# Mutating a nanobody against a WD repeat-containing protein 54 beta-propeller

The target is the WD repeat-containing protein 54 beta-propeller domain-containing protein of Hemiselmis andersenii.

Target sequence: MRAPGECITAVRLRANLCIASTVLGKIFIFNVDSRAIIADIQAHARACAAIAIHPLNLVIASVSEDTHWVVWNLDRVEKQEIEAIASGTVKDKMLCGVSFTGERGKDLHLAAFDSEYIFHLEGDPVPG

Starting nanobody, numbered sequentially along the chain: QVQLVETGGGLVQTGGSLRLSCKASGRISSVLAFGWFRQAPGKERDFVAKIERAFGWTTYADSVKGRFTISRDNASNMVYLLMNNLKPEDTAVYYCAAEVPLRRGGQPLFEFAYWGQGTQVTVSS

Co-folded model of the target and the binder:
Amino acid sequence: MRAPGECITAVRLRANLCIASTVLGKIFIFNVDSRAIIADIQAHARACAAIAIHPLNLVIASVSEDTHWVVWNLDRVEKQEIEAIASGTVKDKMLCGVSFTGERGKDLHLAAFDSEYIFHLEGDPVPG
Amino acid sequence: QVQLVETGGGLVQTGGSLRLSCKASGRISSVLAFGWFRQAPGKERDFVAKIERAFGWTTYADSVKGRFTISRDNASNMVYLLMNNLKPEDTAVYYCAAEVPLRRGGQPLFEFAYWGQGTQVTVSS
Repeated sequence: MRAPGECITAVRLRANLCIASTVLGKIFIFNVDSRAIIADIQAHARACAAIAIHPLNLVIASVSEDTHWVVWNLDRVEKQEIEAIASGTVKDKMLCGVSFTGERGKDLHLAAFDSEYIFHLEGDPVPG
Repeated sequence: QVQLVETGGGLVQTGGSLRLSCKASGRISSVLAFGWFRQAPGKERDFVAKIERAFGWTTYADSVKGRFTISRDNASNMVYLLMNNLKPEDTAVYYCAAEVPLRRGGQPLFEFAYWGQGTQVTVSS
């Protein structure tokens, strides 16, 4: 699958949605059934190197060579309403990998170019 | 239009502990993260800790890692800062702050735009 006019860096699928990131920092979301672009997000200032989809929710994380990570709520994507619901940076690190991990997807792991470490964002404990 | 009110400051001896509380009210749905900042007399305001509202992800300044813990209770809109092993250099006015999205074209930018009045923490030798 190809985003219009741009090189694709990552592709992820969930149900009838195809989510693609590009070297220019954009995220495109396509409806696979209609083959229509339903969202076009200028997410990052530089290449958006990776995307992760939350295991339980229609939520994605994107990471970029601009050192930023962003989490997006896609619950209302069919109405073309996309919200950034969290963001941060790993100082001086160009990010190249992202994954939701842990119980119920509560954590985020980030990978960066030239780093010996995987960065771990630990979420809330499970209630109980 | 987020109001933040800090409580729990006071005088404590070196090595002691203190817990700050912050009550948030108003348009809380727009808040993405809460933070604590501090400002000593004659110094710039410094970042202390931040907690993402949705996932509870935390970030700490190096000077407080291992000693301070930020937490929150989304049901009550409370934010907490537990400060252990306090040192005289922790003396400052502590501010609770709320981070919200900025509208700057297509790229997301987030800023701590709402601030409490501050609460004094004094750590005696």

Every structure and binding change here is a computational prediction, not an experimental observation.

## CDR2 and the neighbouring loops

Trial 1 changes the binder from W to M at position 57 in CDR2 and Q to S at position 107 in CDR3. W57 rests against target W69, V71, L108, L121 and E122 and hydrogen-bonds to the K106 backbone, while Q107 touches target A45. The variant is predicted to perform far worse than the baseline, here the starting design. It cannot be placed reliably on the target. Losing the broad indole ring is the likely cause, though neither mutation is isolated.

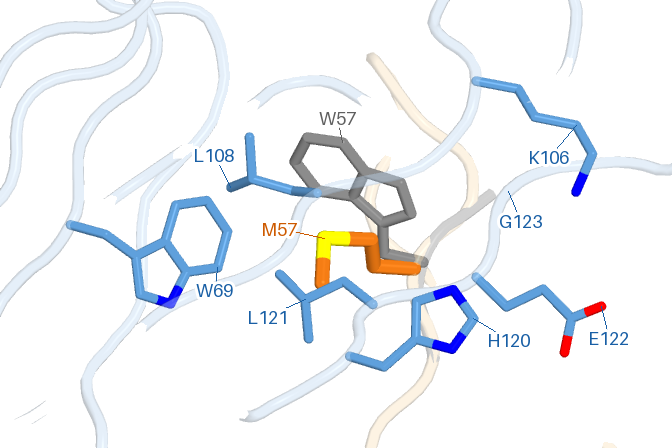
W to M at position 57, overlaid on the earlier pose, with the old side chain gray, the new one orange, and target residues including W69, L108 and L121 blue. These views use one predicted model apiece and draw its polar contacts as dashes; only those that persist from model to model count as bonds in the text.

Trial 2 makes F to L at position 55 and G to A at position 56, both in CDR2. F55 contacts target V71 and F100 and shares a backbone hydrogen bond with D124; G56 grazes target E122 and D124. The modelled complex seems far more loosely bound. Its arrangement is uncertain, but leucine may not fill the ring's space, or alanine may strain the loop.

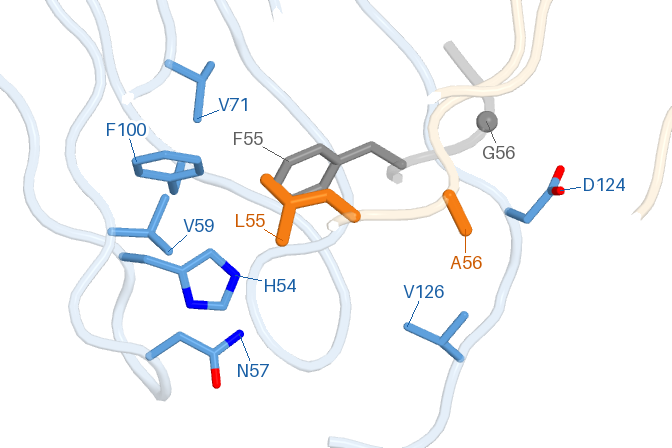
F to L at position 55 and G to A at position 56, with target V71, F100 and D124.

Trial 3 makes R to A at position 104 and Q to R at position 107, both in CDR3. R104 has no lasting target contact, and Q107 meets target A45. Binding is expected to stay about level with the baseline, which is kept. R107 spreads across target Q42, A43, H44 and A45, so wider contact here does not guarantee a gain.

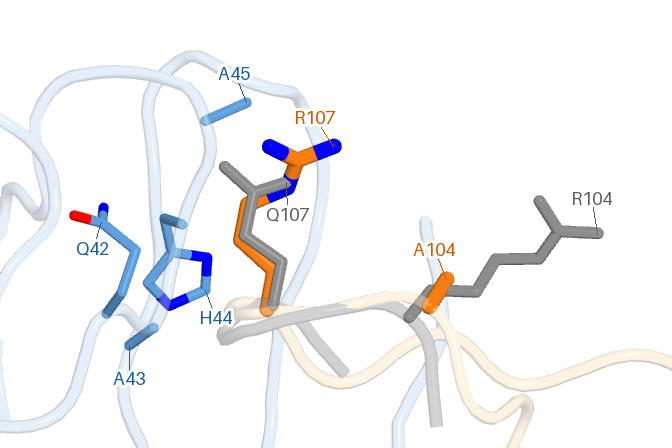
Q to R at position 107 and R to A at position 104, with target Q42 through A45.

Trial 4 brings us to L to W at position 32 in CDR1 and W to Y at position 57. L32 leans on target I85, and W57 on the patch around target W69 and L108. The pair is predicted to hurt binding badly. No dependable pose emerges. Tyrosine may lack the indole's reach and hydrogen-bond geometry, and tryptophan may crowd position 32.

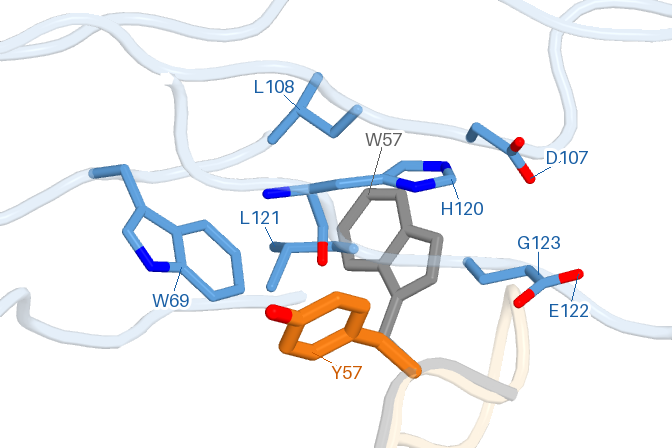
W to Y at position 57, overlaid on the earlier pose, with target W69, L108 and L121.

Trial 5 makes only F to Q at position 55, replacing the ring beside target V71 and F100. The variant is predicted to engage the target far less strongly than the baseline. It finds no settled position. This loss belongs to position 55, probably because a polar amide is a poor substitute for a ring among nonpolar neighbours.

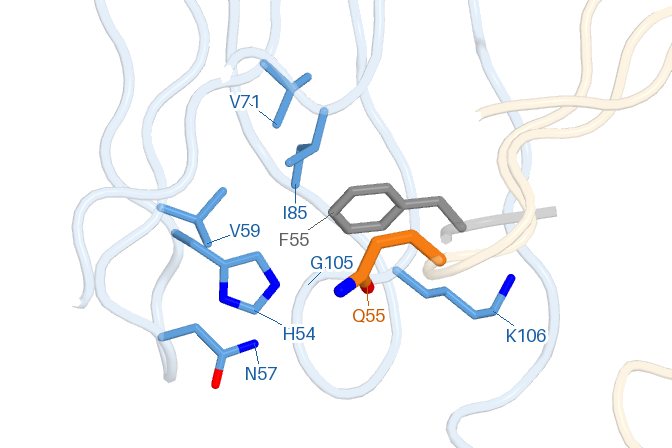
F to Q at position 55, with target V59, V71 and I85.

Trial 6 makes F to H at position 55 and G to V at position 56. F55 lies against target V71 and F100, and G56 skims target E122 and D124. The computed verdict: strongly destabilizing for binding. The new contacts are unresolved. Histidine may be too polar despite being aromatic, and branched valine may not fit where glycine does.

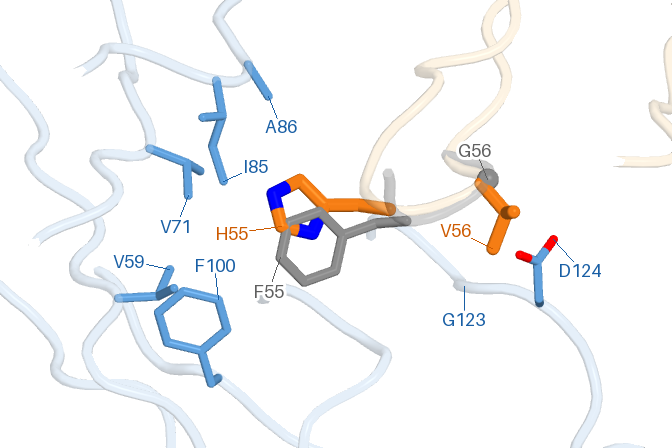
F to H at position 55 and G to V at position 56, overlaid on the earlier pose, with target V71, F100 and D124.

## Around the target's 42–45 and 83–88 segments

Trial 7 makes L to I at position 32 and Q to H at position 107, where the old residues touch target I85 and A45 respectively. The variant is predicted to perform better and becomes the baseline. I32 covers target I85 and A86, and H107 spans target Q42 through A45. Binder E52 gains target A86, while binder P108 loses target V70 and binder F110 loses target A86. Closer fit at either site could explain the gain, although R107 reaches the same residues in trial 3 without one.

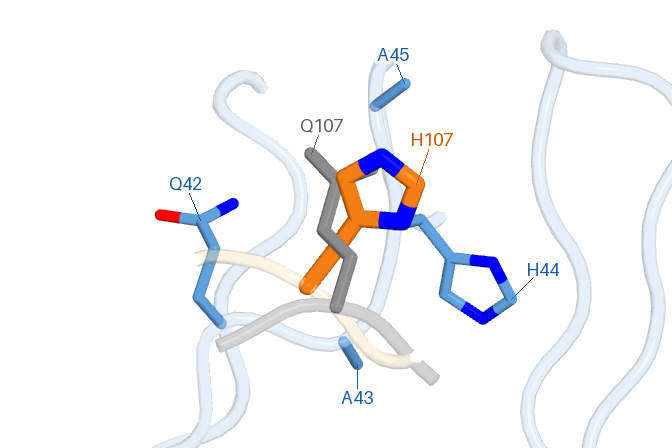
Q to H at position 107, with target Q42, A43, H44 and A45.

Trial 8 makes A to R at position 54 and F to R at position 55. In CDR2, A54 brushes target I85, and F55 now contacts target V71, I85 and F100. The predicted complex seems much more loosely bound. No reliable arrangement appears, plausibly because adjacent long, charged side chains are costly to bury against a hydrophobic surface.

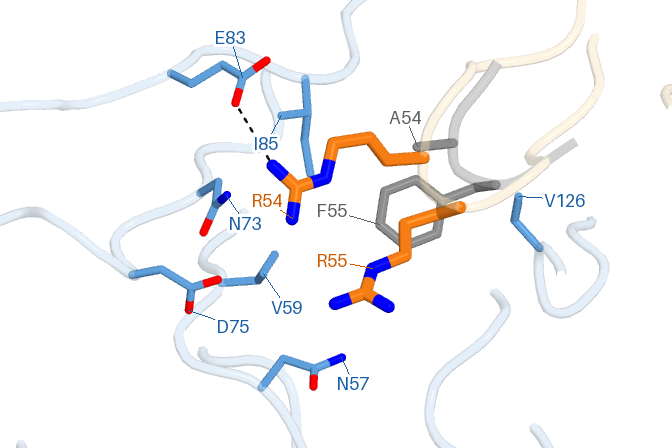
A to R at position 54 and F to R at position 55, with target V59, E83 and I85.

Trial 9 makes E to D at position 52 in CDR2 and F to G at position 110 in CDR3. E52 touches target W69 and A86; F110 touches target V70, A84 and S87. Binding is expected to stay roughly level, and the baseline stands. D52 retains only target A86, and G110 just grazes target S87. Binder I32 loses target A86 and binder H107 loses target Q42 and H44, while binder L109 gains target H68. The contacts do not explain why so much lost packing is tolerated.

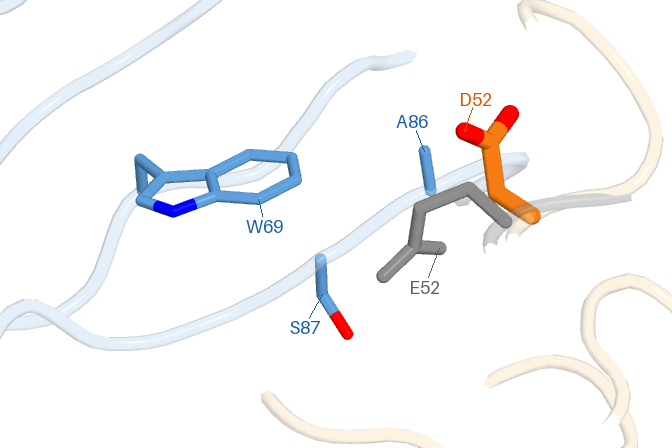
E to D at position 52, with target W69, A86 and S87.

Trial 10 makes I to V at position 32 and E to D at position 99 in CDR3. I32 covers target I85 and A86, and E99 lightly touches target S87. Shortening both is predicted to hurt binding severely. V32 keeps target I85 but loses A86, D99 still skims target S87, and binder A54 settles against target I85. These small shifts hardly account for so large a loss.

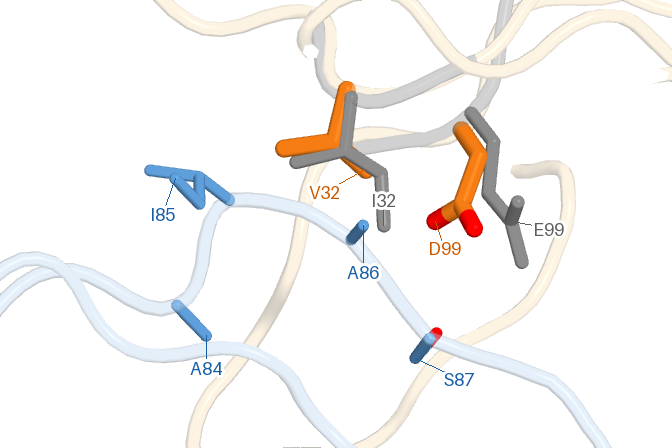
I to V at position 32 and E to D at position 99, with target A84 through S87.

Trial 11 makes P to F at position 101 and F to Y at position 110. In CDR3, P101 has no consistent target contact, while F110 meets target V70, A84 and S87. The variant is predicted to engage the target less strongly than the baseline. F101 reaches target W72 and A84, and Y110 sits against target H68 and S87. Binder A54 and P108 gain target I85 and H44 respectively, but binder H107 loses target Q42, H44 and A45. The new packing may come at the price of displacing the loop.

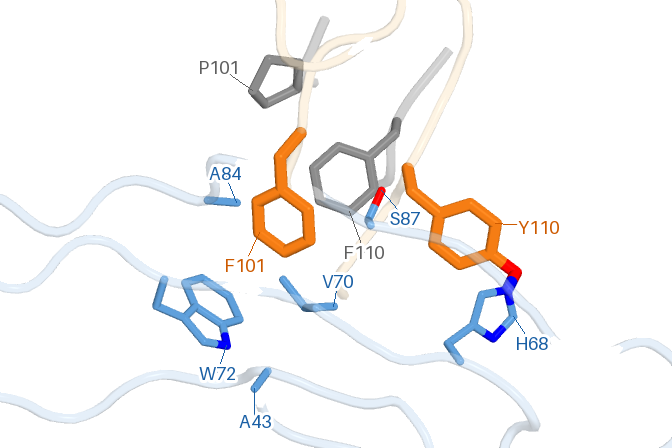
P to F at position 101 and F to Y at position 110, with target H68, W72, A84 and S87.

Trial 12 makes F to S at position 55 and F to V at position 110. The first ring contacts target V71, I85 and F100, the second target V70, A84 and S87. The predicted verdict: heavily destabilizing. The binder's placement becomes uncertain. Serine at 55 is the likelier culprit, since trial 9 tolerates removal of the ring at 110.

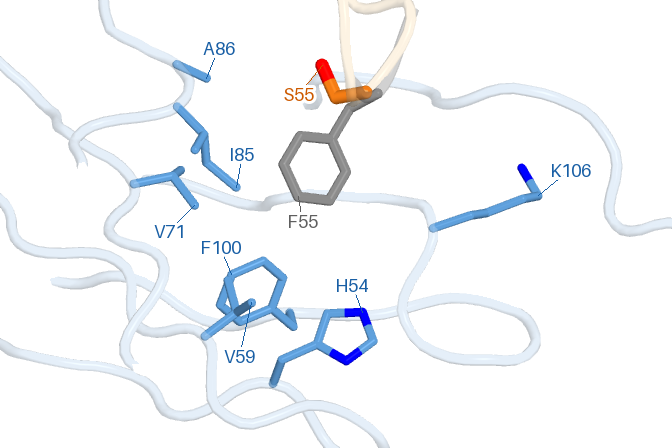
F to S at position 55, overlaid on the earlier pose, with target V71, I85 and F100.

## The middle of CDR3 and the CDR2 strand

Trial 13 makes G to M at position 106, a CDR3 residue that only brushes target Q42. The variant is predicted to perform on par with the baseline and is not carried forward. M106 has the same faint contact, suggesting that the added side chain finds little to hold.

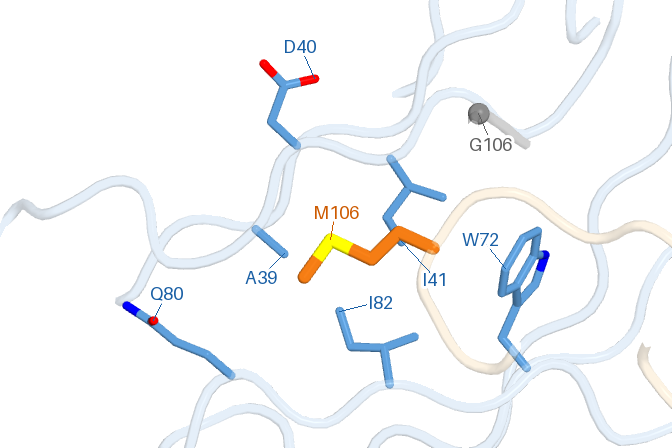
G to M at position 106, with the old binder overlaid on the new pose, and target D40, I41 and W72.

Trial 14 makes K to S at position 50 and F to M at position 55. In CDR2, K50 hydrogen-bonds to the target S87 backbone, and F55 lies against target V71, I85 and F100. The modelled complex seems far more loosely bound. Its geometry is unclear. Serine is probably too short for lysine's hydrogen bond, and flexible methionine may not replace a flat ring despite being hydrophobic.

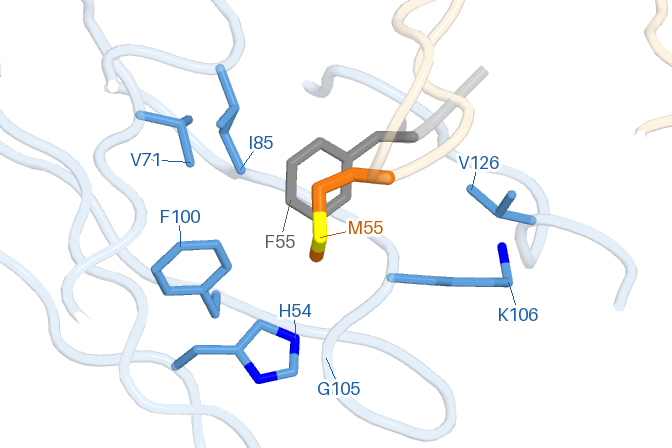
F to M at position 55, with target V71, I85 and F100.

Trial 15 makes R to Y at position 103, a CDR3 residue with no persistent target contact. Binding is expected to increase, and this variant becomes the baseline. Y103 touches target A84 only lightly. The gain belongs to this mutation, but that contact explains little; tyrosine may sit better at the interface edge than a flexible, charged arginine.

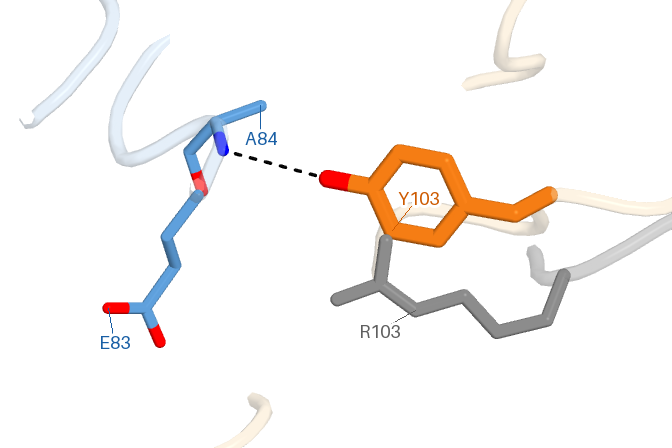
R to Y at position 103, with target E83 and A84.

Trial 16 turns to E to D at position 99 and Y to W at position 103, where the old residues graze target S87 and A84 respectively. The pair is predicted to hurt binding greatly. D99 still skims target S87, and W103 lies against target W72. Binder E52 loses a hydrogen bond to the target S87 backbone, binder F55 trades target V71 and I85 for H54, and binder A54 gains target I85. The disturbed CDR2 contacts may explain the loss. D99 is suspect because it also appears in trial 10, but it is never tested alone.

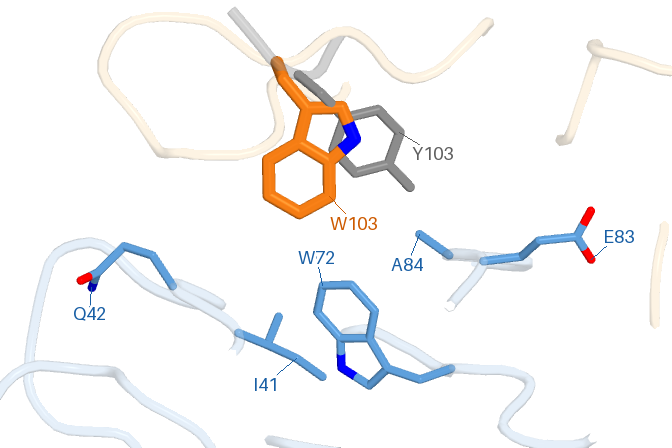
Y to W at position 103, with target W72, E83 and A84.

Trial 17 makes E to Q at position 52 and R to A at position 104. E52 contacts target W69 and A86 and hydrogen-bonds to the S87 backbone; R104 has no stable partner on the target. The variant is predicted to engage the target more strongly, and both mutations enter the baseline. Q52 keeps the same contacts, and A104 stays free of the target. A neutral amide may be easier to bury than a carboxylate and can donate to a backbone carbonyl. The level result with A104 in trial 3 points toward Q52 without isolating it.

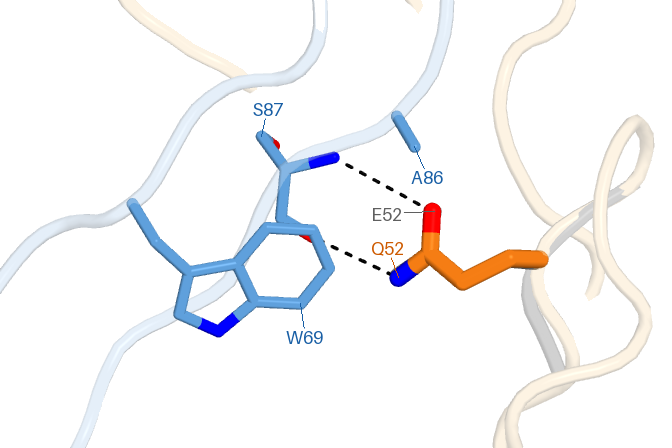
E to Q at position 52, with target W69, A86 and S87.

Trial 18 makes P to I at position 101 and H to E at position 107. P101 now brushes target A84, and H107 rests on target Q42, H44 and A45. The computed verdict: destabilizing, so the baseline stays. I101 merely grazes target W72, and E107 target A45. Binder I32 gains target A84, and binder R53 gains target I85 and a salt bridge to E83, but binder F55 loses target V71, I85 and A86. The additions apparently cannot offset the packing lost at binder positions 55 and 107.

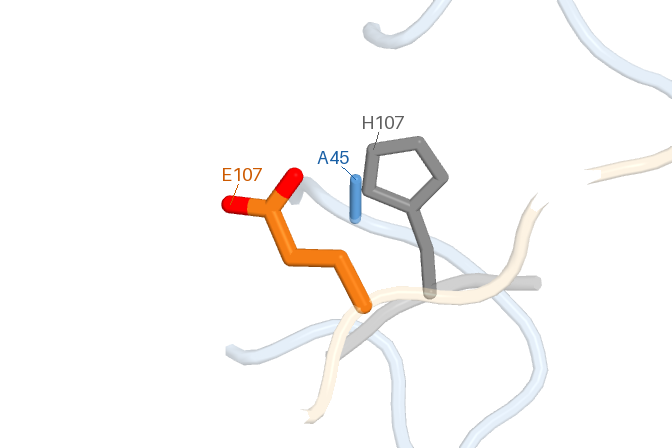
H to E at position 107, with the old binder overlaid on the new pose, and target A45.

## The interface as a whole

The best design comes from trial 17. It carries L to I at position 32, E to Q at position 52, R to Y at position 103, R to A at position 104 and Q to H at position 107. It is predicted to bind far better than the start, with a confidently modelled interface.

Final sequence: QVQLVETGGGLVQTGGSLRLSCKASGRISSVIAFGWFRQAPGKERDFVAKIQRAFGWTTYADSVKGRFTISRDNASNMVYLLMNNLKPEDTAVYYCAAEVPLYAGGHPLFEFAYWGQGTQVTVSS

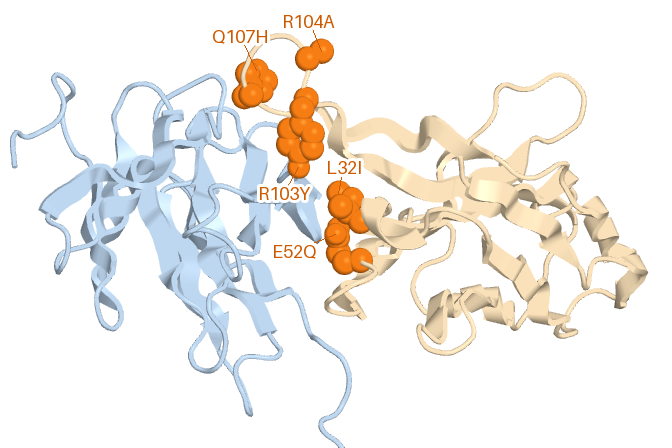
The whole final complex, with the target pale blue, the binder pale orange, and side chains that differ from the start as orange spheres.

The predictions favor an aromatic core in CDR2. Binder F55 covers target V71, I85, A86 and F100, while binder W57 spans the patch around target W69, F100, L108 and L121 and hydrogen-bonds to the K106 backbone. Every variant replacing either residue fares far worse, although only glutamine at 55 is tested alone.

Along the target's A84–S87 strand, they favor branched, hydrophobic isoleucine at binder position 32, together with side chains that hydrogen-bond to the backbone. In the final model, binder K50 and Q52 bond to target S87, and binder Y103 to target A84. Binder H107 and P108 cover target Q42 through A45, and the binder's framework R72 keeps a salt bridge to target D124, though neither P108 nor R72 is varied. Binder positions 104, 106 and 110 look more permissive.

The predictions argue against smaller, polar or charged replacements for the CDR2 rings and, less certainly, against aspartate at binder position 99 or glutamate at 107. They favor changes at the edge of the interface that leave F55 and W57 seated against the target.